Our target was an SMI1 / KNR4 family protein from Corynebacterium durum.

Target sequence: MSSLTSRYYDTLLRHLSTKDRAAFLELPGAEEGDITQVLEAYPNAPVDVIELLRLRDGTPFELPILGWHNGDFWEGYSLNSCRDIIGNKSRESIIDFYGIDYIESEGDEIFDPRIDVTIPMFRRLFFAADTTFYQLYVDVDPAPGGTVGQVIRFAGDGDEWLVIAPSFADYLQQVIDAYGYP

We began with a helical minibinder of 65 residues: YREIAKRLHDVQIAIRLGENSNEEIEKELIDAAELFIKEKGGLKENQVEDVIIVIERLIILLKRL

This is the structural model for those sequences.
Amino acid sequence: MSSLTSRYYDTLLRHLSTKDRAAFLELPGAEEGDITQVLEAYPNAPVDVIELLRLRDGTPFELPILGWHNGDFWEGYSLNSCRDIIGNKSRESIIDFYGIDYIESEGDEIFDPRIDVTIPMFRRLFFAADTTFYQLYVDVDPAPGGTVGQVIRFAGDGDEWLVIAPSFADYLQQVIDAYGYP
Amino acid sequence: YREIAKRLHDVQIAIRLGENSNEEIEKELIDAAELFIKEKGGLKENQVEDVIIVIERLIILLKRL
């Protein structure tokens, strides 16, 4: 287990309420067969994503263990299981869904230019979701200016598609920092 | 679709923060569901499915209050 994953786990356990910690500790880790299937579908999956899944094979929507800022509010996201990740078969791209005119009219503050809007969404590793319409992806097909492995946040109540970190490791360090135990 | 998503996200925030009465939160969830029923004919099939799942999840969270 990497030192980053270990620090996240220790920080998470201190951050969780007594009730949520107990529920979290009862969850199973991913089986090796399921990990293998994730790596077959996503050969560029970040090591830290795989290590998180080995520790716990996703969490239910009641138990967010990841997060990101939403204004002054810390938005909680649950970790998708291996089955959820593999089950993402969306052949639709961002441009298929919205159309080019809408994307251009909303501009770069809504549709980050580092995101290639032509890529079918199943090619991005969908690792986390909140209870409603917020989603986090690892993106290995960036547009020019982006990085392979960048983290995309989709905010569904505003059609917002932004790169929030240049890698999953960077994203996870920001989560550790937000939980307040650097 | 965005209005429905915004209303449902606001319900989640209200549940998580605990600043509203359960009755107030239930009213907001019902209002969002009614808007969804009125407008679902104009939504894509996957949008309809997503909203149903979200409403079910919010009901579960609300019952645990």

The site on the target centred on the stretch from D130 to Y134, which included two threonines and the aromatic F133. Around it lay two more phenylalanines, F61 and F73, and several acidic residues, among them E62, E75, D157 and D159. The binder met this surface mainly through its first and third helices.

Every structure and outcome here was computed, and none was checked by experiment. We will compare each design with the baseline, meaning the best design up to that point.

## Design 1: R2Y, A5S, R16G

Let's start on the binder's first helix. R2 hydrogen-bonded to target Y102 and formed a salt bridge with D159, A5 rested against target F133 and D157, and R16 hydrogen-bonded to target T131. With R2Y, A5S and R16G, the binder was predicted to rank far below the baseline. No reliable pose emerged. Lost polar contacts or a helix loosened by glycine could have contributed, but we could not separate the mutations.

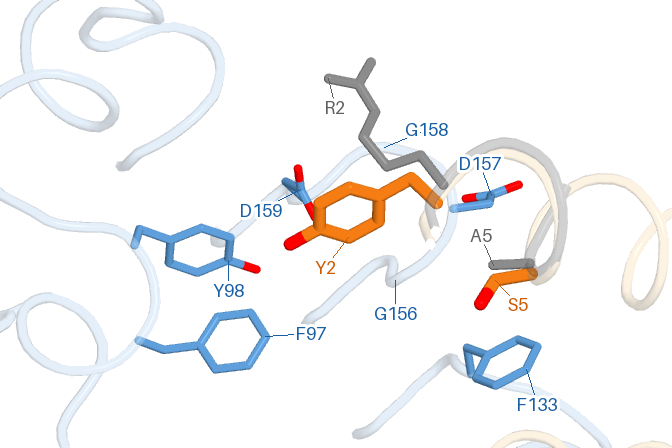
R2Y and A5S laid onto the earlier pose, with old side chains gray, new ones orange, and target residues including F133, D157 and D159 blue. Each close-up shows one of several predicted models, with close polar atoms joined by dashes; a bond that most other predictions lack is treated as absent in the text.

## Design 2: R16V, E34K, L65R

Of these binder residues, only R16 had a steady partner, target T131. With R16V, E34K and L65R in place, the binder was expected to bind far worse. It could not be placed with confidence. Valine suits helices poorly, though either charge change might also have mattered.

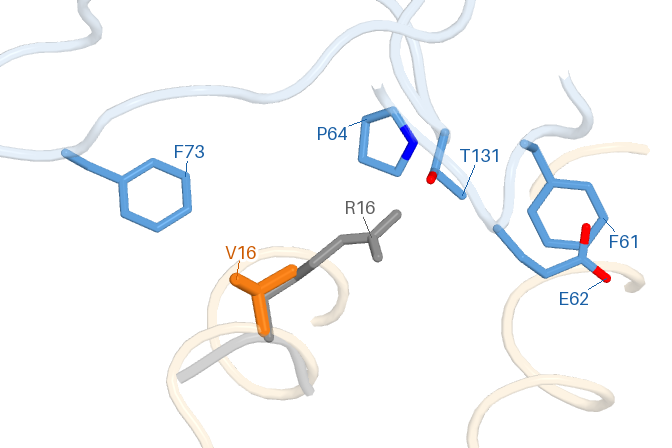
R16V laid onto the earlier pose, near target F61, F73 and T131.

## Design 3: K44E

Next came a charge reversal in a binder loop, where K44 formed a salt bridge with target E92 and leaned on F97. K44E was strongly unfavorable for predicted binding. The pose became uncertain, perhaps because glutamate put a negative charge beside the target's acidic E92.

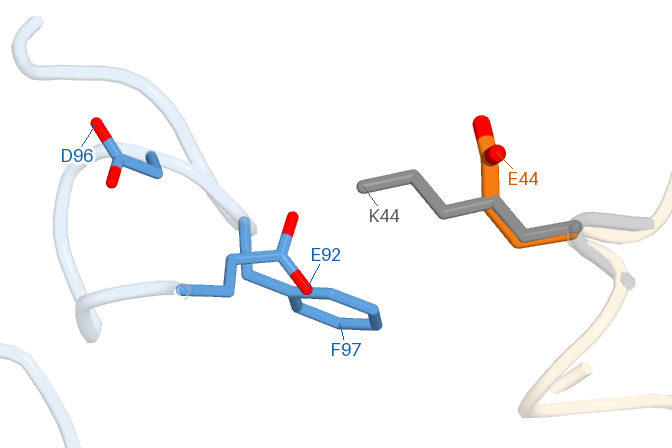
K44E overlaid on the earlier pose, beside target E92, D96 and F97.

## Design 4: H9T, L17W, L61R

Here both contact helices changed. Binder H9 had touched target Y134, binder L17 target F73, and binder L61 target F61, E62 and T131. With H9T, L17W and L61R, the design fell far below the baseline in the predictions. Without a trustworthy pose, contacts could not tell us which mutation was responsible.

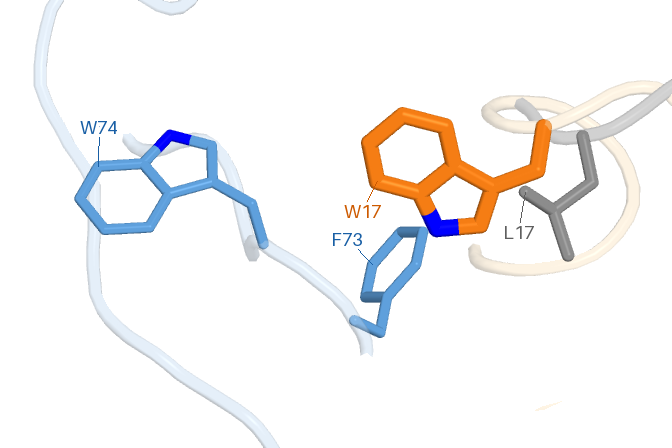
L17W laid onto the earlier pose, with target F73 and W74.

## Design 5: Y1L, R57S, R64Y

Binder Y1 lay against target F133. On the third helix, R57 touched target F61 and hydrogen-bonded to the T131 backbone, while R64 paired with target E62. Once Y1L, R57S and R64Y were in, modelled binding was far worse. No convincing arrangement was found. Serine may have been too short to replace R57, but that mutation was never tried alone.

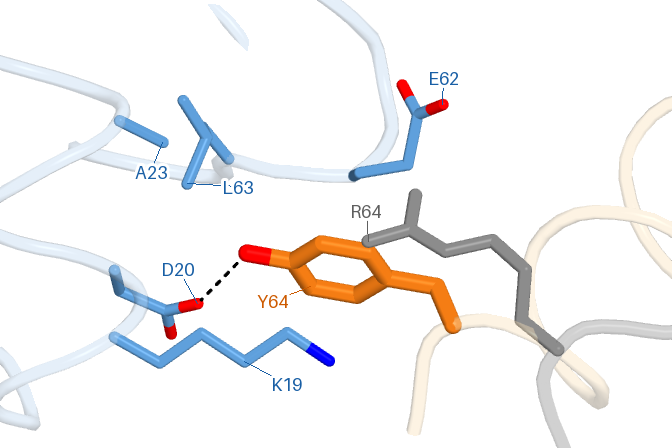
R64Y with target residues including K19, D20 and E62.

## Design 6: A5V, I13V, L58N

These were all nonpolar binder positions: A5 against target F133 and D157, I13 against target F73, and L58 against target T132. Together, A5V, I13V and L58N were computed to be highly unfavorable for binding. The binder's placement was unresolved. Valines in a helix, or a polar group replacing leucine, might have disturbed its packing.

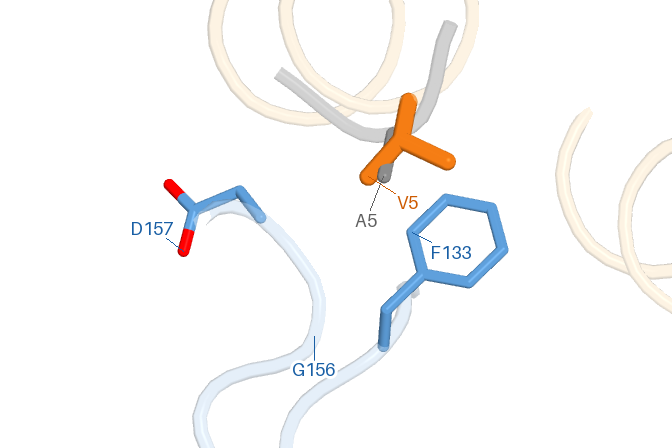
A5V with target F133, G156 and D157.

## Design 7: L58F

Now binder L58, the third-helix neighbour of target T132, changed alone. With L58F, the predicted ranking dropped far below the baseline. There was no dependable pose to inspect. Phenylalanine kept the position hydrophobic, so leucine's size and shape probably mattered.

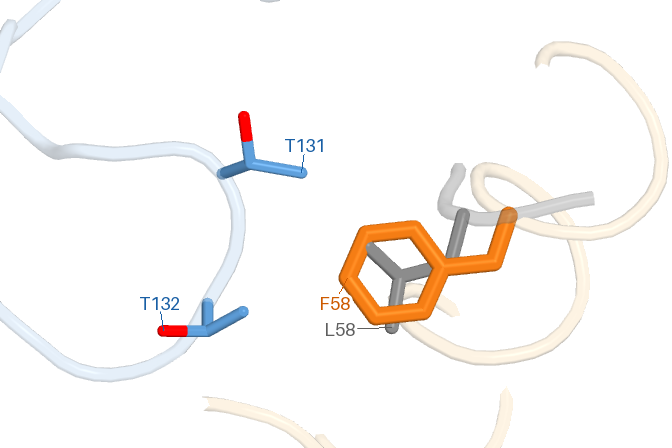
L58F overlaid on the earlier pose, near target T131 and T132.

## Design 8: Q12R

Binder Q12, on the first helix, hydrogen-bonded to target D130 and T131 and nestled against T132. Carrying Q12R, the binder was expected to bind much worse. Its position could not be established. You might expect arginine to suit a nearby aspartate, but this spot may have had no room for a long, charged side chain.

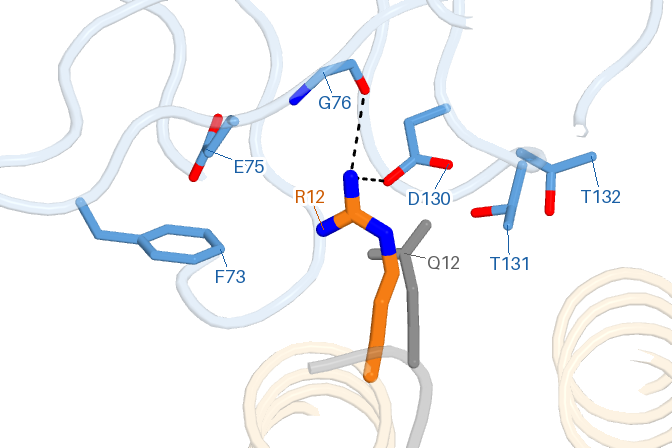
Q12R among target residues including D130, T131 and T132.

## Design 9: L17K

Further along that helix, binder L17 rested on target F73. L17K was favorable for predicted binding, and this design became the baseline. K17 still lay against F73, plausibly using its carbon chain to cover the ring while its charged tip stayed in water. Meanwhile, binder K44 lost its salt bridge to target E92, suggesting that this pair was dispensable.

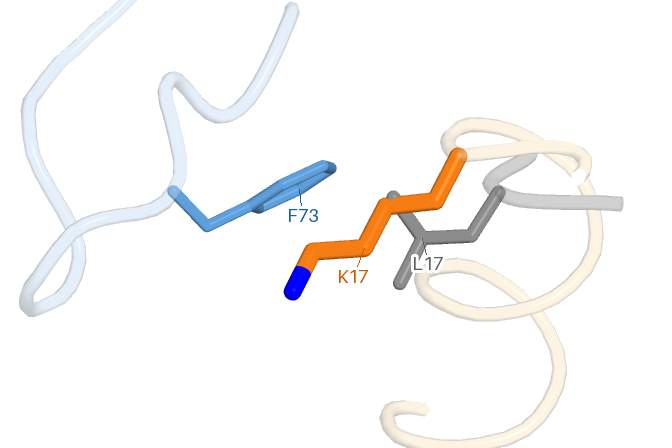
L17K beside target F73.

## Design 10: A5K

With K17 carried forward, we return to the binder's small A5, beside target F133 and D157. With A5K, the binder was predicted to rank above the baseline, and the mutation was kept.

K5 retained both contacts, hydrogen-bonded to the backbone of target G156, and formed a salt bridge with D159. Binder R2 also gained a hydrogen bond to the target's D157 backbone, while binder Y1 eased away from F133. Lysine's reach and positive charge probably suited this acidic patch.

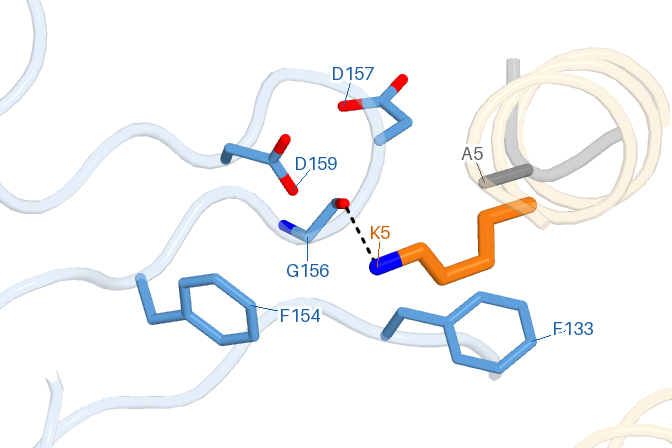
A5K with target residues including F133, G156, D157 and D159.

## Design 11: Y1R

The baseline now held K5 and K17, and its terminal Y1 only grazed target F133. With Y1R in place, computed binding was far worse. No reliable pose remained, and so faint an original contact did not explain so large a drop.

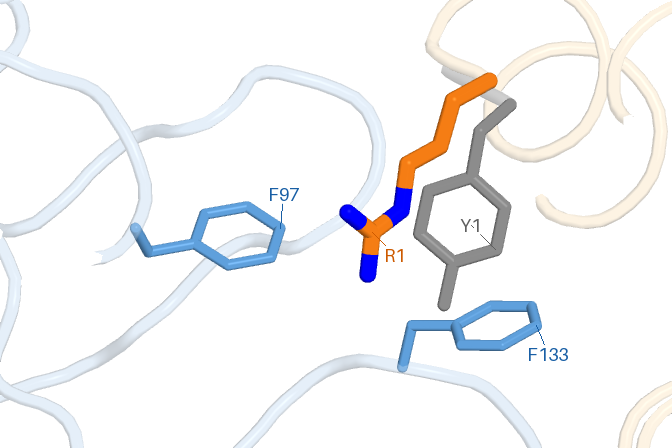
Y1R laid onto the earlier pose, near target F97 and F133.

## Design 12: R64L

At the end of the binder's third helix, R64 by now simply leaned on target E62. R64L was roughly neutral for predicted binding and was not kept. L64 hardly reached E62, which suggested that this contact contributed little.

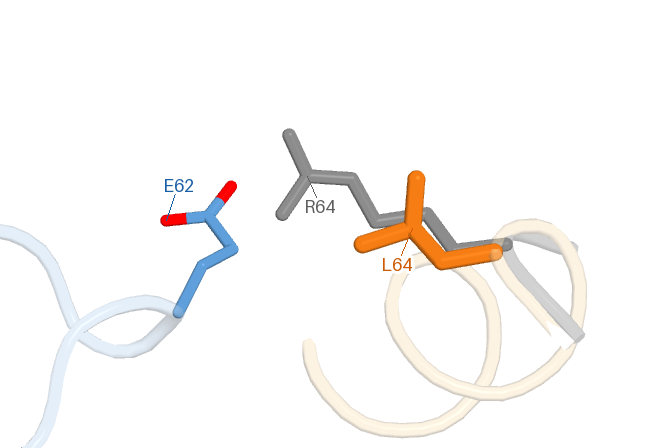
R64L beside target E62.

## Design 13: V51T

Earlier in the same helix, binder V51 sat against target F133. With V51T, the predictions placed the binder alongside the baseline, which stayed unchanged. T51 only brushed F133, and binder R2 lost its hydrogen bond to the target's D157 backbone. A polar side chain of similar size seemed tolerable here.

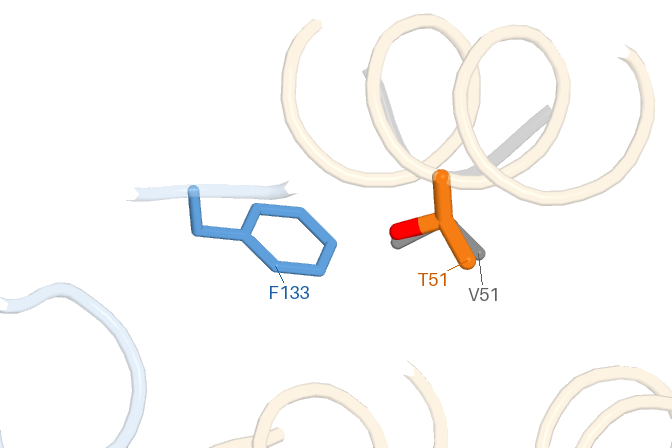
V51T beside target F133.

## Design 14: R2L

Binder R2 hydrogen-bonded to target Y102 and the D157 backbone, touched G158, and paired with D159. With R2L, the binder was expected to bind about as well, and the baseline kept its arginine. L2 lay across target D157, G158 and D159, while binder L58 lost contact with target T132. The new packing may have offset the missing polar bonds.

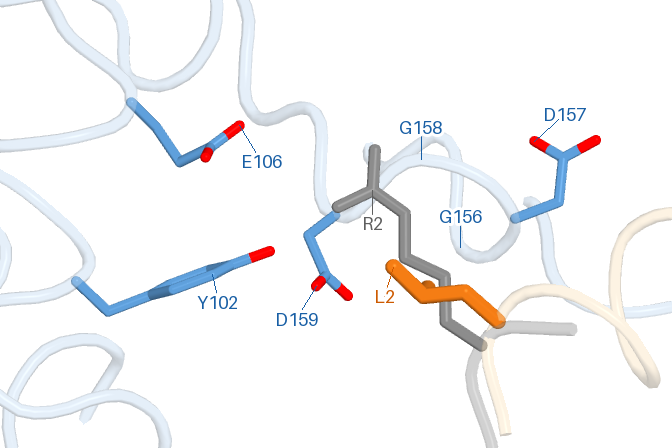
R2L with target residues including Y102, D157, G158 and D159.

## Design 15: Y1K, Q12L, R16Q

Binder Y1 skimmed target F133, and Q12 hydrogen-bonded to target D130 and T131. Binder R16 now touched target F73 and hydrogen-bonded to T131 and the F61 backbone. Together, Y1K, Q12L and R16Q were favorable for predicted binding, giving a new baseline.

K1 had no steady partner, L12 fitted against target D130, T131 and T132, and Q16 rested on target F73. Binder I13 gained contact with target E75, while binder R2 and K5 lost their hydrogen bonds to the target backbone. Leucine's packing may have compensated for buried polar bonds, which cost energy to take out of water, but no single mutation could be credited.

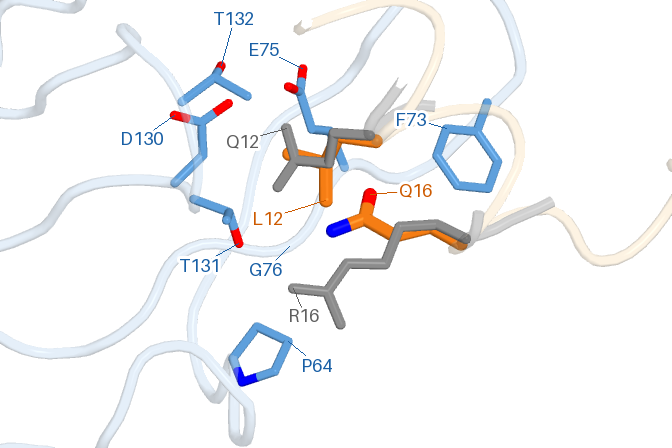
Q12L and R16Q with target residues including F73, D130, T131 and T132.

## What the predictions favored

Design 15 was the best overall, with a confidently modelled interface and a predicted rank far above the start. It carried Y1K, A5K, Q12L, R16Q and L17K.

Final sequence: KREIKKRLHDVLIAIQKGENSNEEIEKELIDAAELFIKEKGGLKENQVEDVIIVIERLIILLKRL

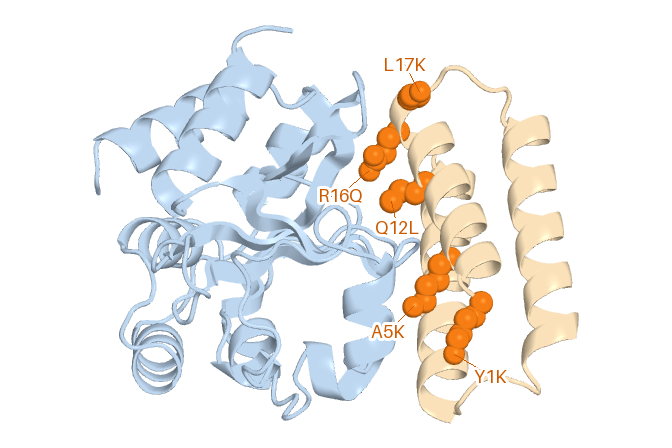
The whole final complex, with the target pale blue, the binder pale orange, and side chains that differ from the start as orange spheres.

So what did this target want? The predictions favored a nonpolar centre, with binder L8, L12, V54 and L61 covering the target loop from D130 to F133. Around it, binder I13, Q16 and K17 met target F73, binder H9 met target E75 and Y134, and binder R57, I60 and L61 covered target F61.

The clearest preferences were for lysine at binder position 5, beside the acidic patch, and at 17, against an aromatic ring. Position 2 accepted arginine or leucine, as did 64, and 51 accepted valine or threonine.

The mutations to avoid, each predicted to be very costly alone, were glutamate at 44, phenylalanine at 58, and arginine at 1 or 12. Even against this acidic site, the predictions favored added positive charge only at particular positions, around a closely packed centre.